This site on a GCN5-related N-acetyltransferase from Qipengyuania poses a problem of mixed chemistry. Several arginines and lysines lie alongside acidic residues and aromatic rings, so a binder must reconcile charged partners with greasy ones on a single surface. All structures and changes in binding described here are computed, and none has been checked by measurement.

Target sequence: MSRENLVDQWFALTRERMPGLAEQRDWPVRMDHCFMRILLDNALGAKWNDEIPAPAYRNVPPEVIERAIALGEAAISGDEDLAELNRNSLGWRGKG

Starting design, an 83-residue minibinder: RTLREMIEAFARLLEARAPRLARPFRRAARRFRRALRRRDFEAAERAYARLGRVLRRYKGHDGEDFLFELRDSFEFARERAER

The predicted pose of the binder on its target:
Amino acid sequence: MSRENLVDQWFALTRERMPGLAEQRDWPVRMDHCFMRILLDNALGAKWNDEIPAPAYRNVPPEVIERAIALGEAAISGDEDLAELNRNSLGWRGKG
Amino acid sequence: RTLREMIEAFARLLEARAPRLARPFRRAARRFRRALRRRDFEAAERAYARLGRVLRRYKGHDGEDFLFELRDSFEFARERAER
Repeated sequence: MSRENLVDQWFALTRERMPGLAEQRDWPVRMDHCFMRILLDNALGAKWNDEIPAPAYRNVPPEVIERAIALGEAAISGDEDLAELNRNSLGWRGKG
Repeated sequence: RTLREMIEAFARLLEARAPRLARPFRRAARRFRRALRRRDFEAAERAYARLGRVLRRYKGHDGEDFLFELRDSFEFARERAER
């Protein structure tokens, strides 16, 4: 899959699909930037900002963005617990 | 969500959580959006830097996250303009 296709999927996931479900799912976060943080952090097992230079869409390796997308899809299907992923992210950042 | 909608959503979060930052945030964001519409990327960079200064005063982690998301939108818009 091309990087352009992965980036399109990534923006659709974090900016449209997950924010649109957040109220219905009663997720602990509702906003686009929260999903970006949570999914990238969990795909890397660390604060993504320490690993990848901005802008993320350009500099994230394809295998990492693929993992982040898969985590978001699993959160949507219920196979992953978004609240746990959020706690992981905040924990790596010293905030939770 | 469009850039306008992303900015508006964050402005509403600031109105609820740090109301003194909302007006400075909205001012810087208007400059940023105007600069992008005009394809004045130097002005957009200056407005982005001002947004960063406003959000350094915000205690929530959301400020940093928003700035990185906004940087993606900024660079994506610049990339398309150069095609």

Each variant carries one swap in the binder and is compared with the best design so far.

## Position 62, threonine

Binder Asp62, in the fourth helix, rests against target His33. Is the p.Asp62Thr variant a weaker or stronger partner for the target?

Result: Much weaker, by prediction. Threonine only grazes target His33 and Cys34, and farther along the helix some contacts with target Pro55 and Tyr57 disappear. A neutral, branched side chain may sit poorly here and shift the helix. The starting design stays.

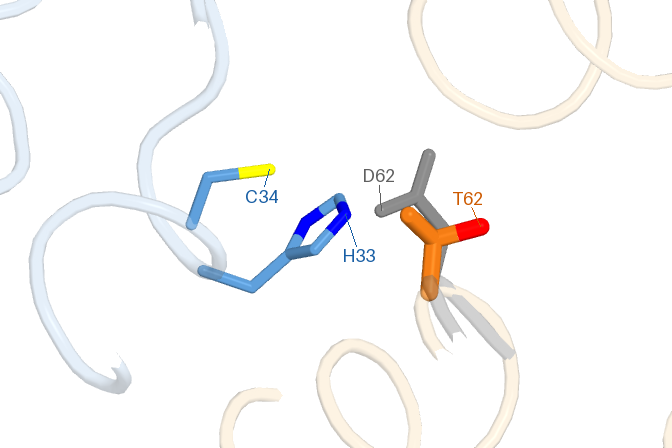
The p.Asp62Thr swap beside target His33 and Cys34, with the old side chain gray, the new one orange and target residues blue. In every panel, a dashed line is a polar contact in that particular model; the discussion ignores those that don't recur across predictions.

## Position 65, asparagine

Binder Asp65 touches target His33 and forms salt bridges with target Arg37 and Arg93. After p.Asp65Asn, how well does this binder bind?

Result: Probably far less well, the model says, and it finds no reliable placement for the variant. Asparagine keeps the shape of aspartate but drops the charge, which suggests that these arginines need an anion.

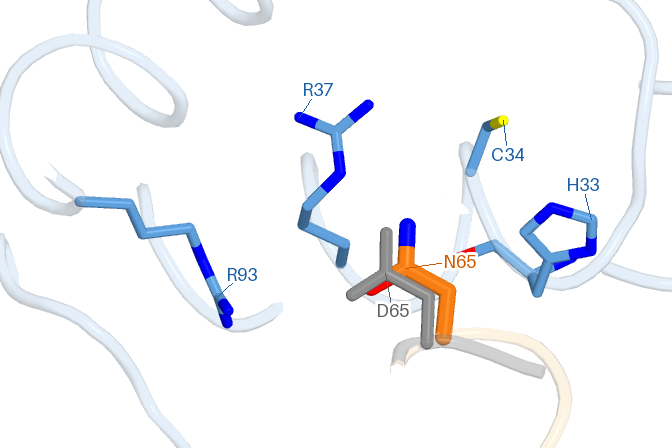
The p.Asp65Asn variant laid onto the earlier pose, near target His33, Cys34, Arg37 and Arg93.

## Position 83, valine

Arg83, at the binder's tail, forms a salt bridge with target Glu4. What would you expect p.Arg83Val to do to binding, if anything?

Result: It is predicted to weaken it greatly, leaving the pose uncertain. Valine cannot pair with glutamate, though one bridge at a chain end hardly explains so large an effect.

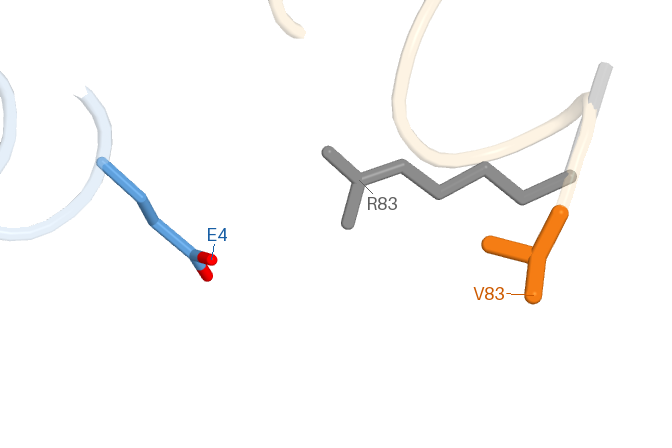
The p.Arg83Val swap with target Glu4.

## Position 79, glutamine

Binder Glu79, late in the fourth helix, hydrogen-bonds to target Tyr57. Does p.Glu79Gln make a weaker or stronger partner?

Result: A much weaker one in the calculation, with no dependable binding mode. Glutamine can still hydrogen-bond, but a charged carboxylate is likely the better acceptor for a tyrosine hydroxyl.

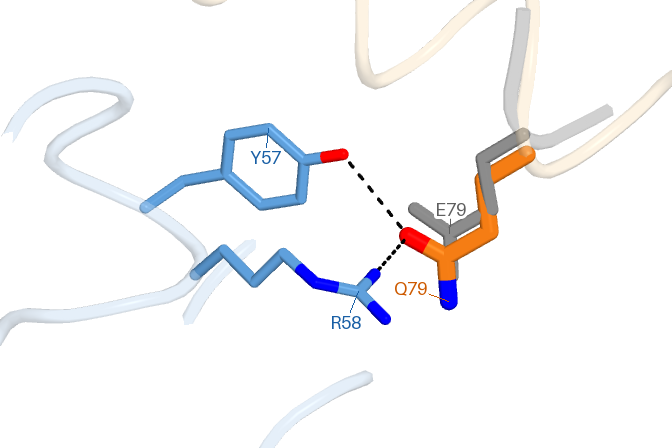
The p.Glu79Gln swap with target Tyr57 and Arg58.

## Position 61, tryptophan

Binder His61, in the fourth helix, lies against target Arg37, Leu90 and Lys95. How well does the design bind after p.His61Trp?

Result: Far less well, according to the prediction, which cannot settle on a pose. The double ring may be too bulky to fit among these long side chains.

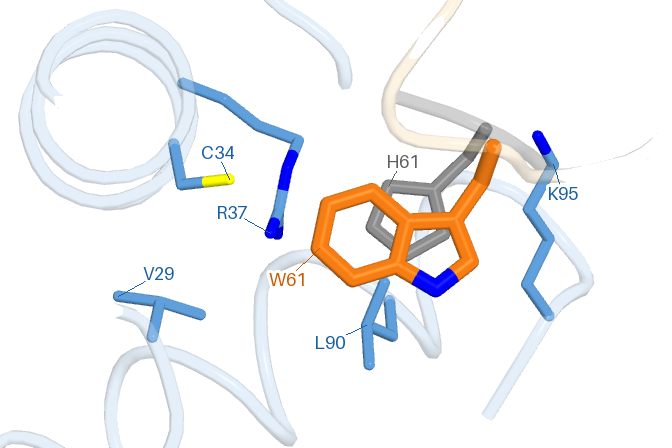
The p.His61Trp swap among target Val29, Cys34, Arg37, Leu90 and Lys95.

## Position 13, lysine

Leu13, in the binder's first helix, makes a nonpolar contact with target Met31. What should p.Leu13Lys do to the strength of binding?

Result: Weaken it sharply, as modelled, and the complex becomes ill-defined. Lysine brings a charge to a greasy contact and probably loses leucine's fit against the methionine.

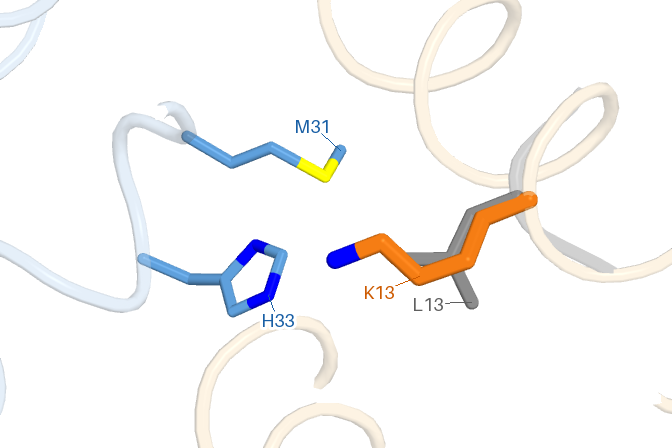
The p.Leu13Lys variant superposed on the earlier pose, near target Met31 and His33.

## Position 71, tryptophan

Binder Arg71, midway along the fourth helix, leans on target Pro55. Is p.Arg71Trp a weaker or stronger partner?

Result: Much weaker, the computation suggests, with no trustworthy pose. Aromatic rings often stack well on proline, so the contact alone does not explain this. Arginine's flexibility or charge may matter.

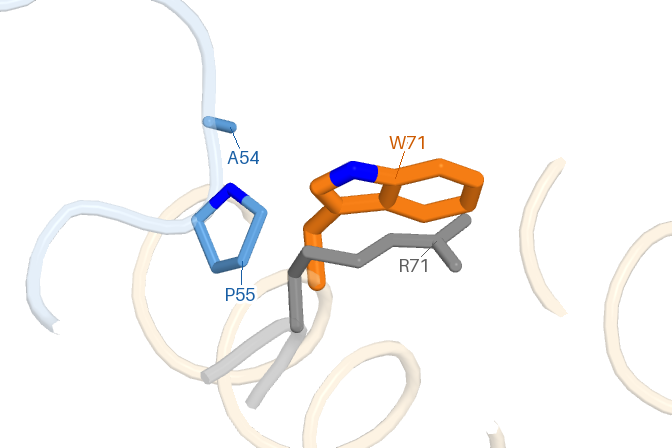
The p.Arg71Trp swap beside target Ala54 and Pro55.

## Position 64, asparagine

Binder Glu64 forms a salt bridge with target Lys47. After p.Glu64Asn, how well does the binder hold on?

Result: Far less well is the prediction, and its placement is unresolved. Asparagine is shorter and neutral, so it presumably cannot replace the bridge.

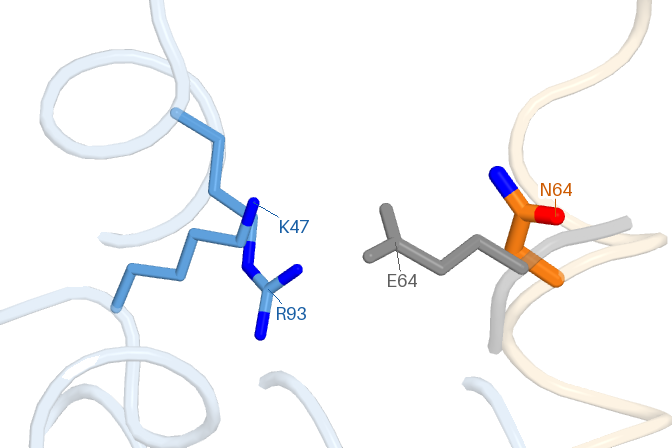
The p.Glu64Asn swap with target Lys47 and Arg93.

## Position 75, tyrosine

Binder Glu75 lies against target Pro55 and Tyr57, with a backbone hydrogen bond to the latter. What would you expect from p.Glu75Tyr?

Result: A large predicted loss of binding, without a credible pose. The ring may crowd these residues, and the swap also removes a negative charge from the neighborhood of target Arg58.

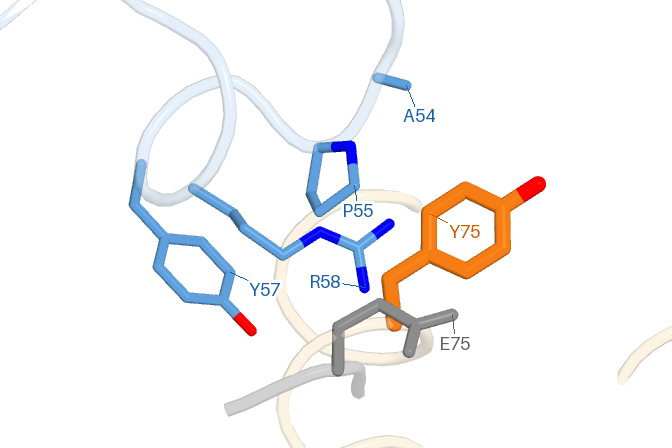
The p.Glu75Tyr swap with target Ala54, Pro55, Tyr57 and Arg58.

## Position 64, leucine

The best design so far, still the starting one, pairs its Glu64 with target Lys47. Does p.Glu64Leu give a weaker or stronger partner?

Result: A much weaker one, as computed, and the pose is again uncertain. Polar and greasy replacements both fare badly, which points to the missing negative charge.

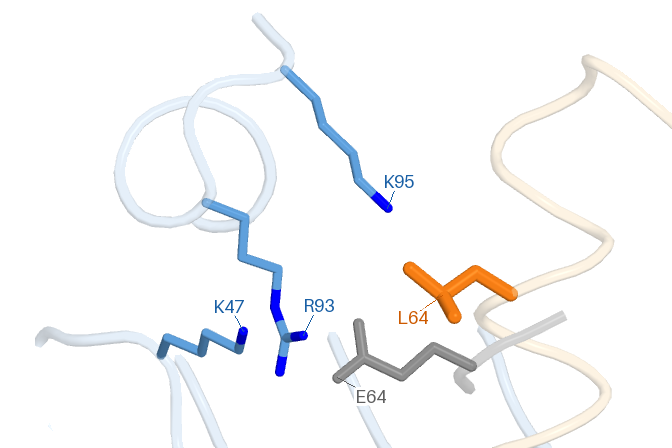
The p.Glu64Leu swap near target Lys47, Arg93 and Lys95.

## Position 73, glutamate

Binder Ser73 hydrogen-bonds to target Arg15. How well does the design bind with p.Ser73Glu?

Result: Probably far less well, since the model can no longer place it reliably. Glutamate could in principle pair with the arginine, but binder Glu69 already does. A second, longer acid may crowd the spot and repel its neighbor.

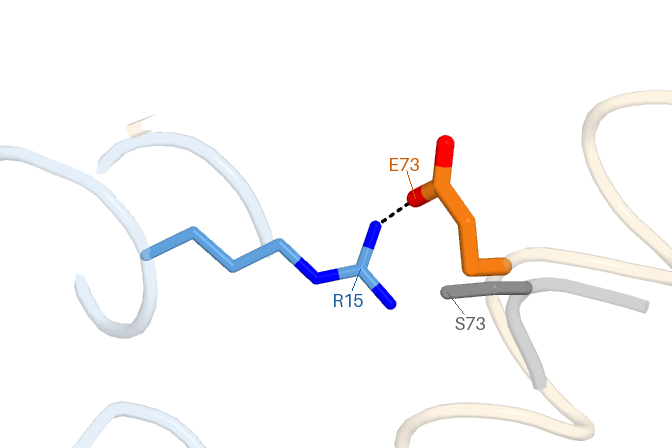
The p.Ser73Glu swap beside target Arg15.

## Position 76, isoleucine

Binder Phe76 nestles against target Phe11 and Tyr57, with a backbone hydrogen bond to Tyr57. What, if anything, should p.Phe76Ile do to binding?

Result: Strengthen it, the prediction says. Isoleucine touches both rings, though the backbone bond goes. Elsewhere, binder Asp65 trades its bridge with target Arg37 for hydrogen bonds to target Trp48 and Asn49, and binder Glu69 loses some contacts. A smaller hydrophobic side chain may let the helix settle more comfortably. This variant becomes the best design so far.

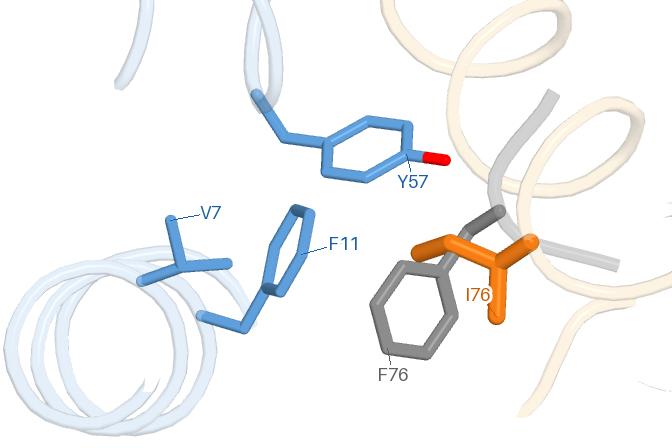
The p.Phe76Ile swap with target Val7, Phe11 and Tyr57.

## Position 72, tryptophan

Binder Asp72 touches target Phe11, Ala56 and Tyr57, and hydrogen-bonds to the backbone of the last two. Is p.Asp72Trp a weaker or stronger partner?

Result: Much weaker, by prediction. Tryptophan reaches target Trp10, Phe11 and Tyr57, but the backbone bonds vanish, as does the bridge from binder Arg1 to target Asp32. Aromatic contact apparently cannot repay the loss of a small acceptor that satisfies the target's backbone.

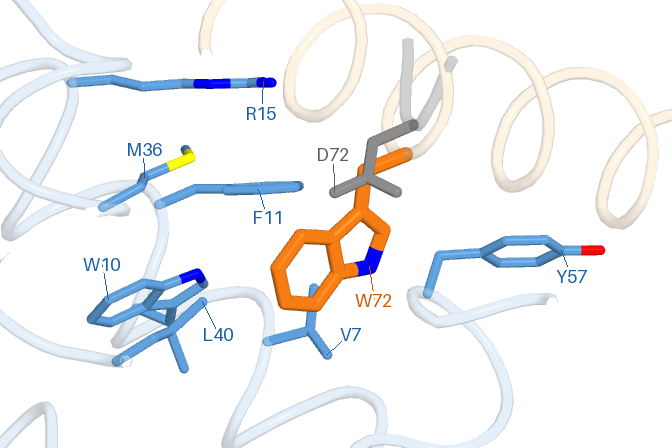
The p.Asp72Trp swap among target Val7, Trp10, Phe11, Arg15, Met36, Leu40 and Tyr57.

## Position 13, valine

Binder Leu13 still rests on target Met31. After p.Leu13Val, how well does this binder bind?

Result: Far less well, as modelled. Valine keeps touching Met31, while contacts along the fourth helix rearrange and binder Asp62 leaves target His33. Taken with the lysine variant, this suggests that leucine's shape matters as well as its greasiness. Valine is shorter and also less suited to a helix.

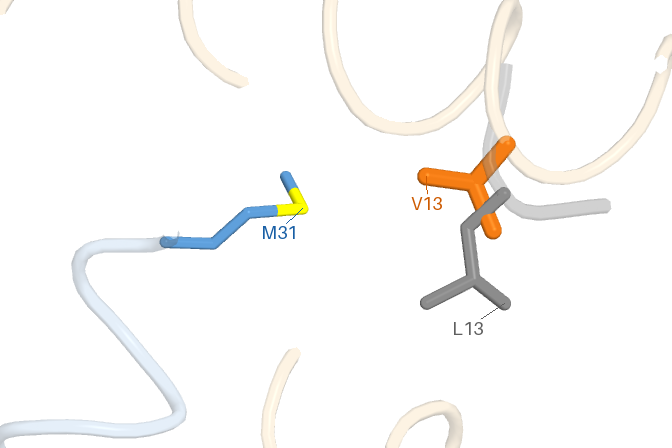
The p.Leu13Val swap beside target Met31.

## Position 71, serine

Binder Arg71 lies across target Pro55 in the best design so far. What would you expect p.Arg71Ser to do?

Result: It is computed to weaken binding greatly, and no clear pose emerges. Since both a small and a bulky replacement do poorly, arginine's long, flexible, charged chain may be needed, whether for the proline or for the binder's own fold.

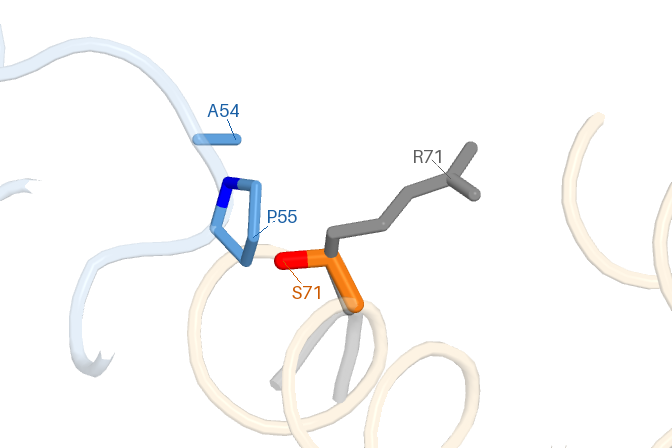
The p.Arg71Ser variant laid onto the earlier pose, near target Ala54 and Pro55.

## Position 68, asparagine

Binder Phe68 sits against target Trp48, Asn49 and Ala54. Does p.Phe68Asn make a weaker or stronger partner?

Result: A stronger one, in the prediction. Asparagine retains only the Trp48 contact, while binder Asp65 regains its bridge with target Arg37 and gives up its bond to Trp48. The contacts do not fully explain the gain, but a small polar group may suit this partly polar patch better than a ring. The swap is carried forward with p.Phe76Ile.

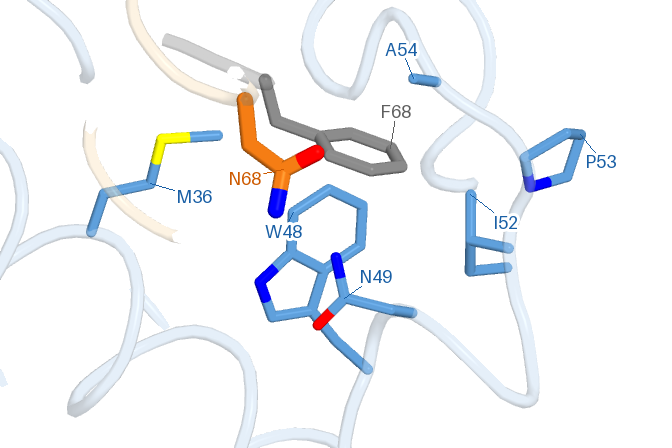
The p.Phe68Asn swap with target Met36, Trp48, Asn49, Ile52, Pro53 and Ala54.

## Position 69, histidine

Binder Glu69 makes a salt bridge and a backbone hydrogen bond with target Arg15. It also touches target His33 and the like-charged Asp32. How well does the design bind after p.Glu69His?

Result: Less well, the model indicates. Histidine contacts target Arg15, Asp32, His33 and Met36, but the bridge is gone and binder Leu13 parts from target Met31. Pairing with Arg15 seems worth more than relief from the repulsion. Glu69 stays.

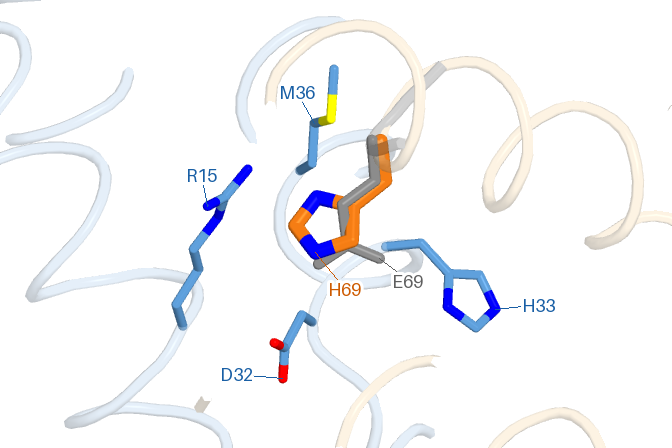
The p.Glu69His swap among target Arg15, Asp32, His33 and Met36.

## Position 61, glutamine

Binder His61 now touches target Leu90, Arg93 and Lys95. What should p.His61Gln do to binding, if anything?

Result: It is predicted to strengthen it. Glutamine lies against target Arg37, Leu90 and Lys95 and hydrogen-bonds to Lys95, while binder Asn68 gains a hydrogen bond to target Asn49. A slim, flexible amide probably fits where tryptophan was too large. The swap is kept.

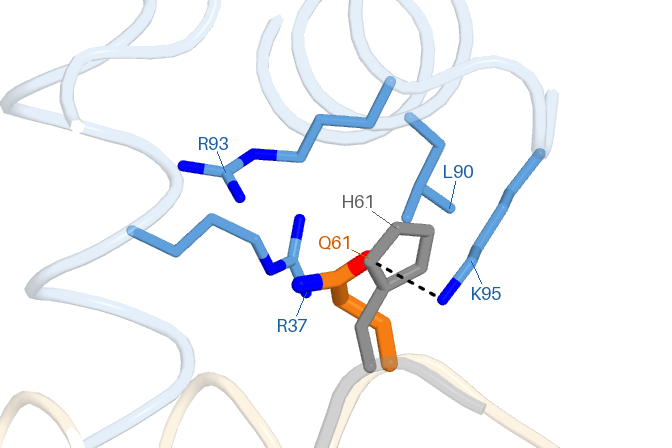
The p.His61Gln swap with target Arg37, Leu90, Arg93 and Lys95.

## What this target wants

The best design overall is p.His61Gln + p.Phe68Asn + p.Phe76Ile. It is predicted to bind far better than the start, with a confidently modelled interface.

Final design: RTLREMIEAFARLLEARAPRLARPFRRAARRFRRALRRRDFEAAERAYARLGRVLRRYKGQDGEDFLNELRDSFEIARERAER

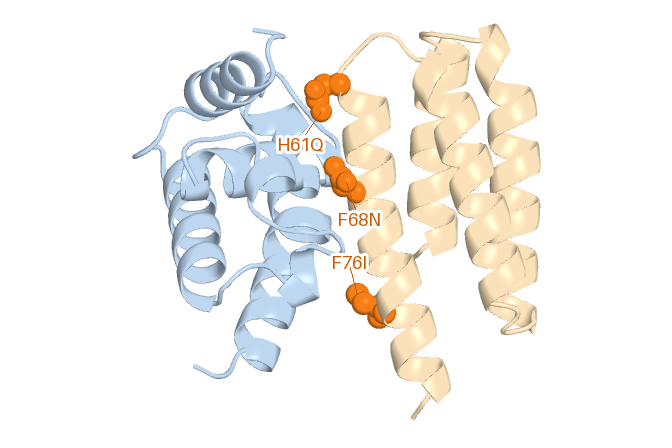
The final complex, with the target pale blue, the binder pale orange and side chains that differ from the start as orange spheres.

The predictions favor a binder whose fourth helix presents acids to the target's basic residues: Glu64 to Lys47 and Arg93, Asp65 to Arg37, and Glu69 to Arg15. They also favor well-placed hydrogen-bonding groups, with binder Asp62 at target His33, Ser73 at Arg15, Asp72 at the backbone of Ala56 and Tyr57, and Glu79 at Tyr57. Binder Glu75, which bridges to target Arg58 in the final model, is best retained.

At binder positions 61 and 68, modest amides are preferred to the rings tried there. The favored nonpolar contacts are binder Ile76 against target Phe11 and Tyr57, and binder Leu13 against target Met31. Binder Arg71 and Arg83 are worth keeping for less clear reasons, since Arg83 makes no contact in the final model.

The predictions argue against neutralizing the interface acids, adding an acid at position 73, shortening or charging Leu13, and introducing large aromatics at positions 61, 71, 72 or 75.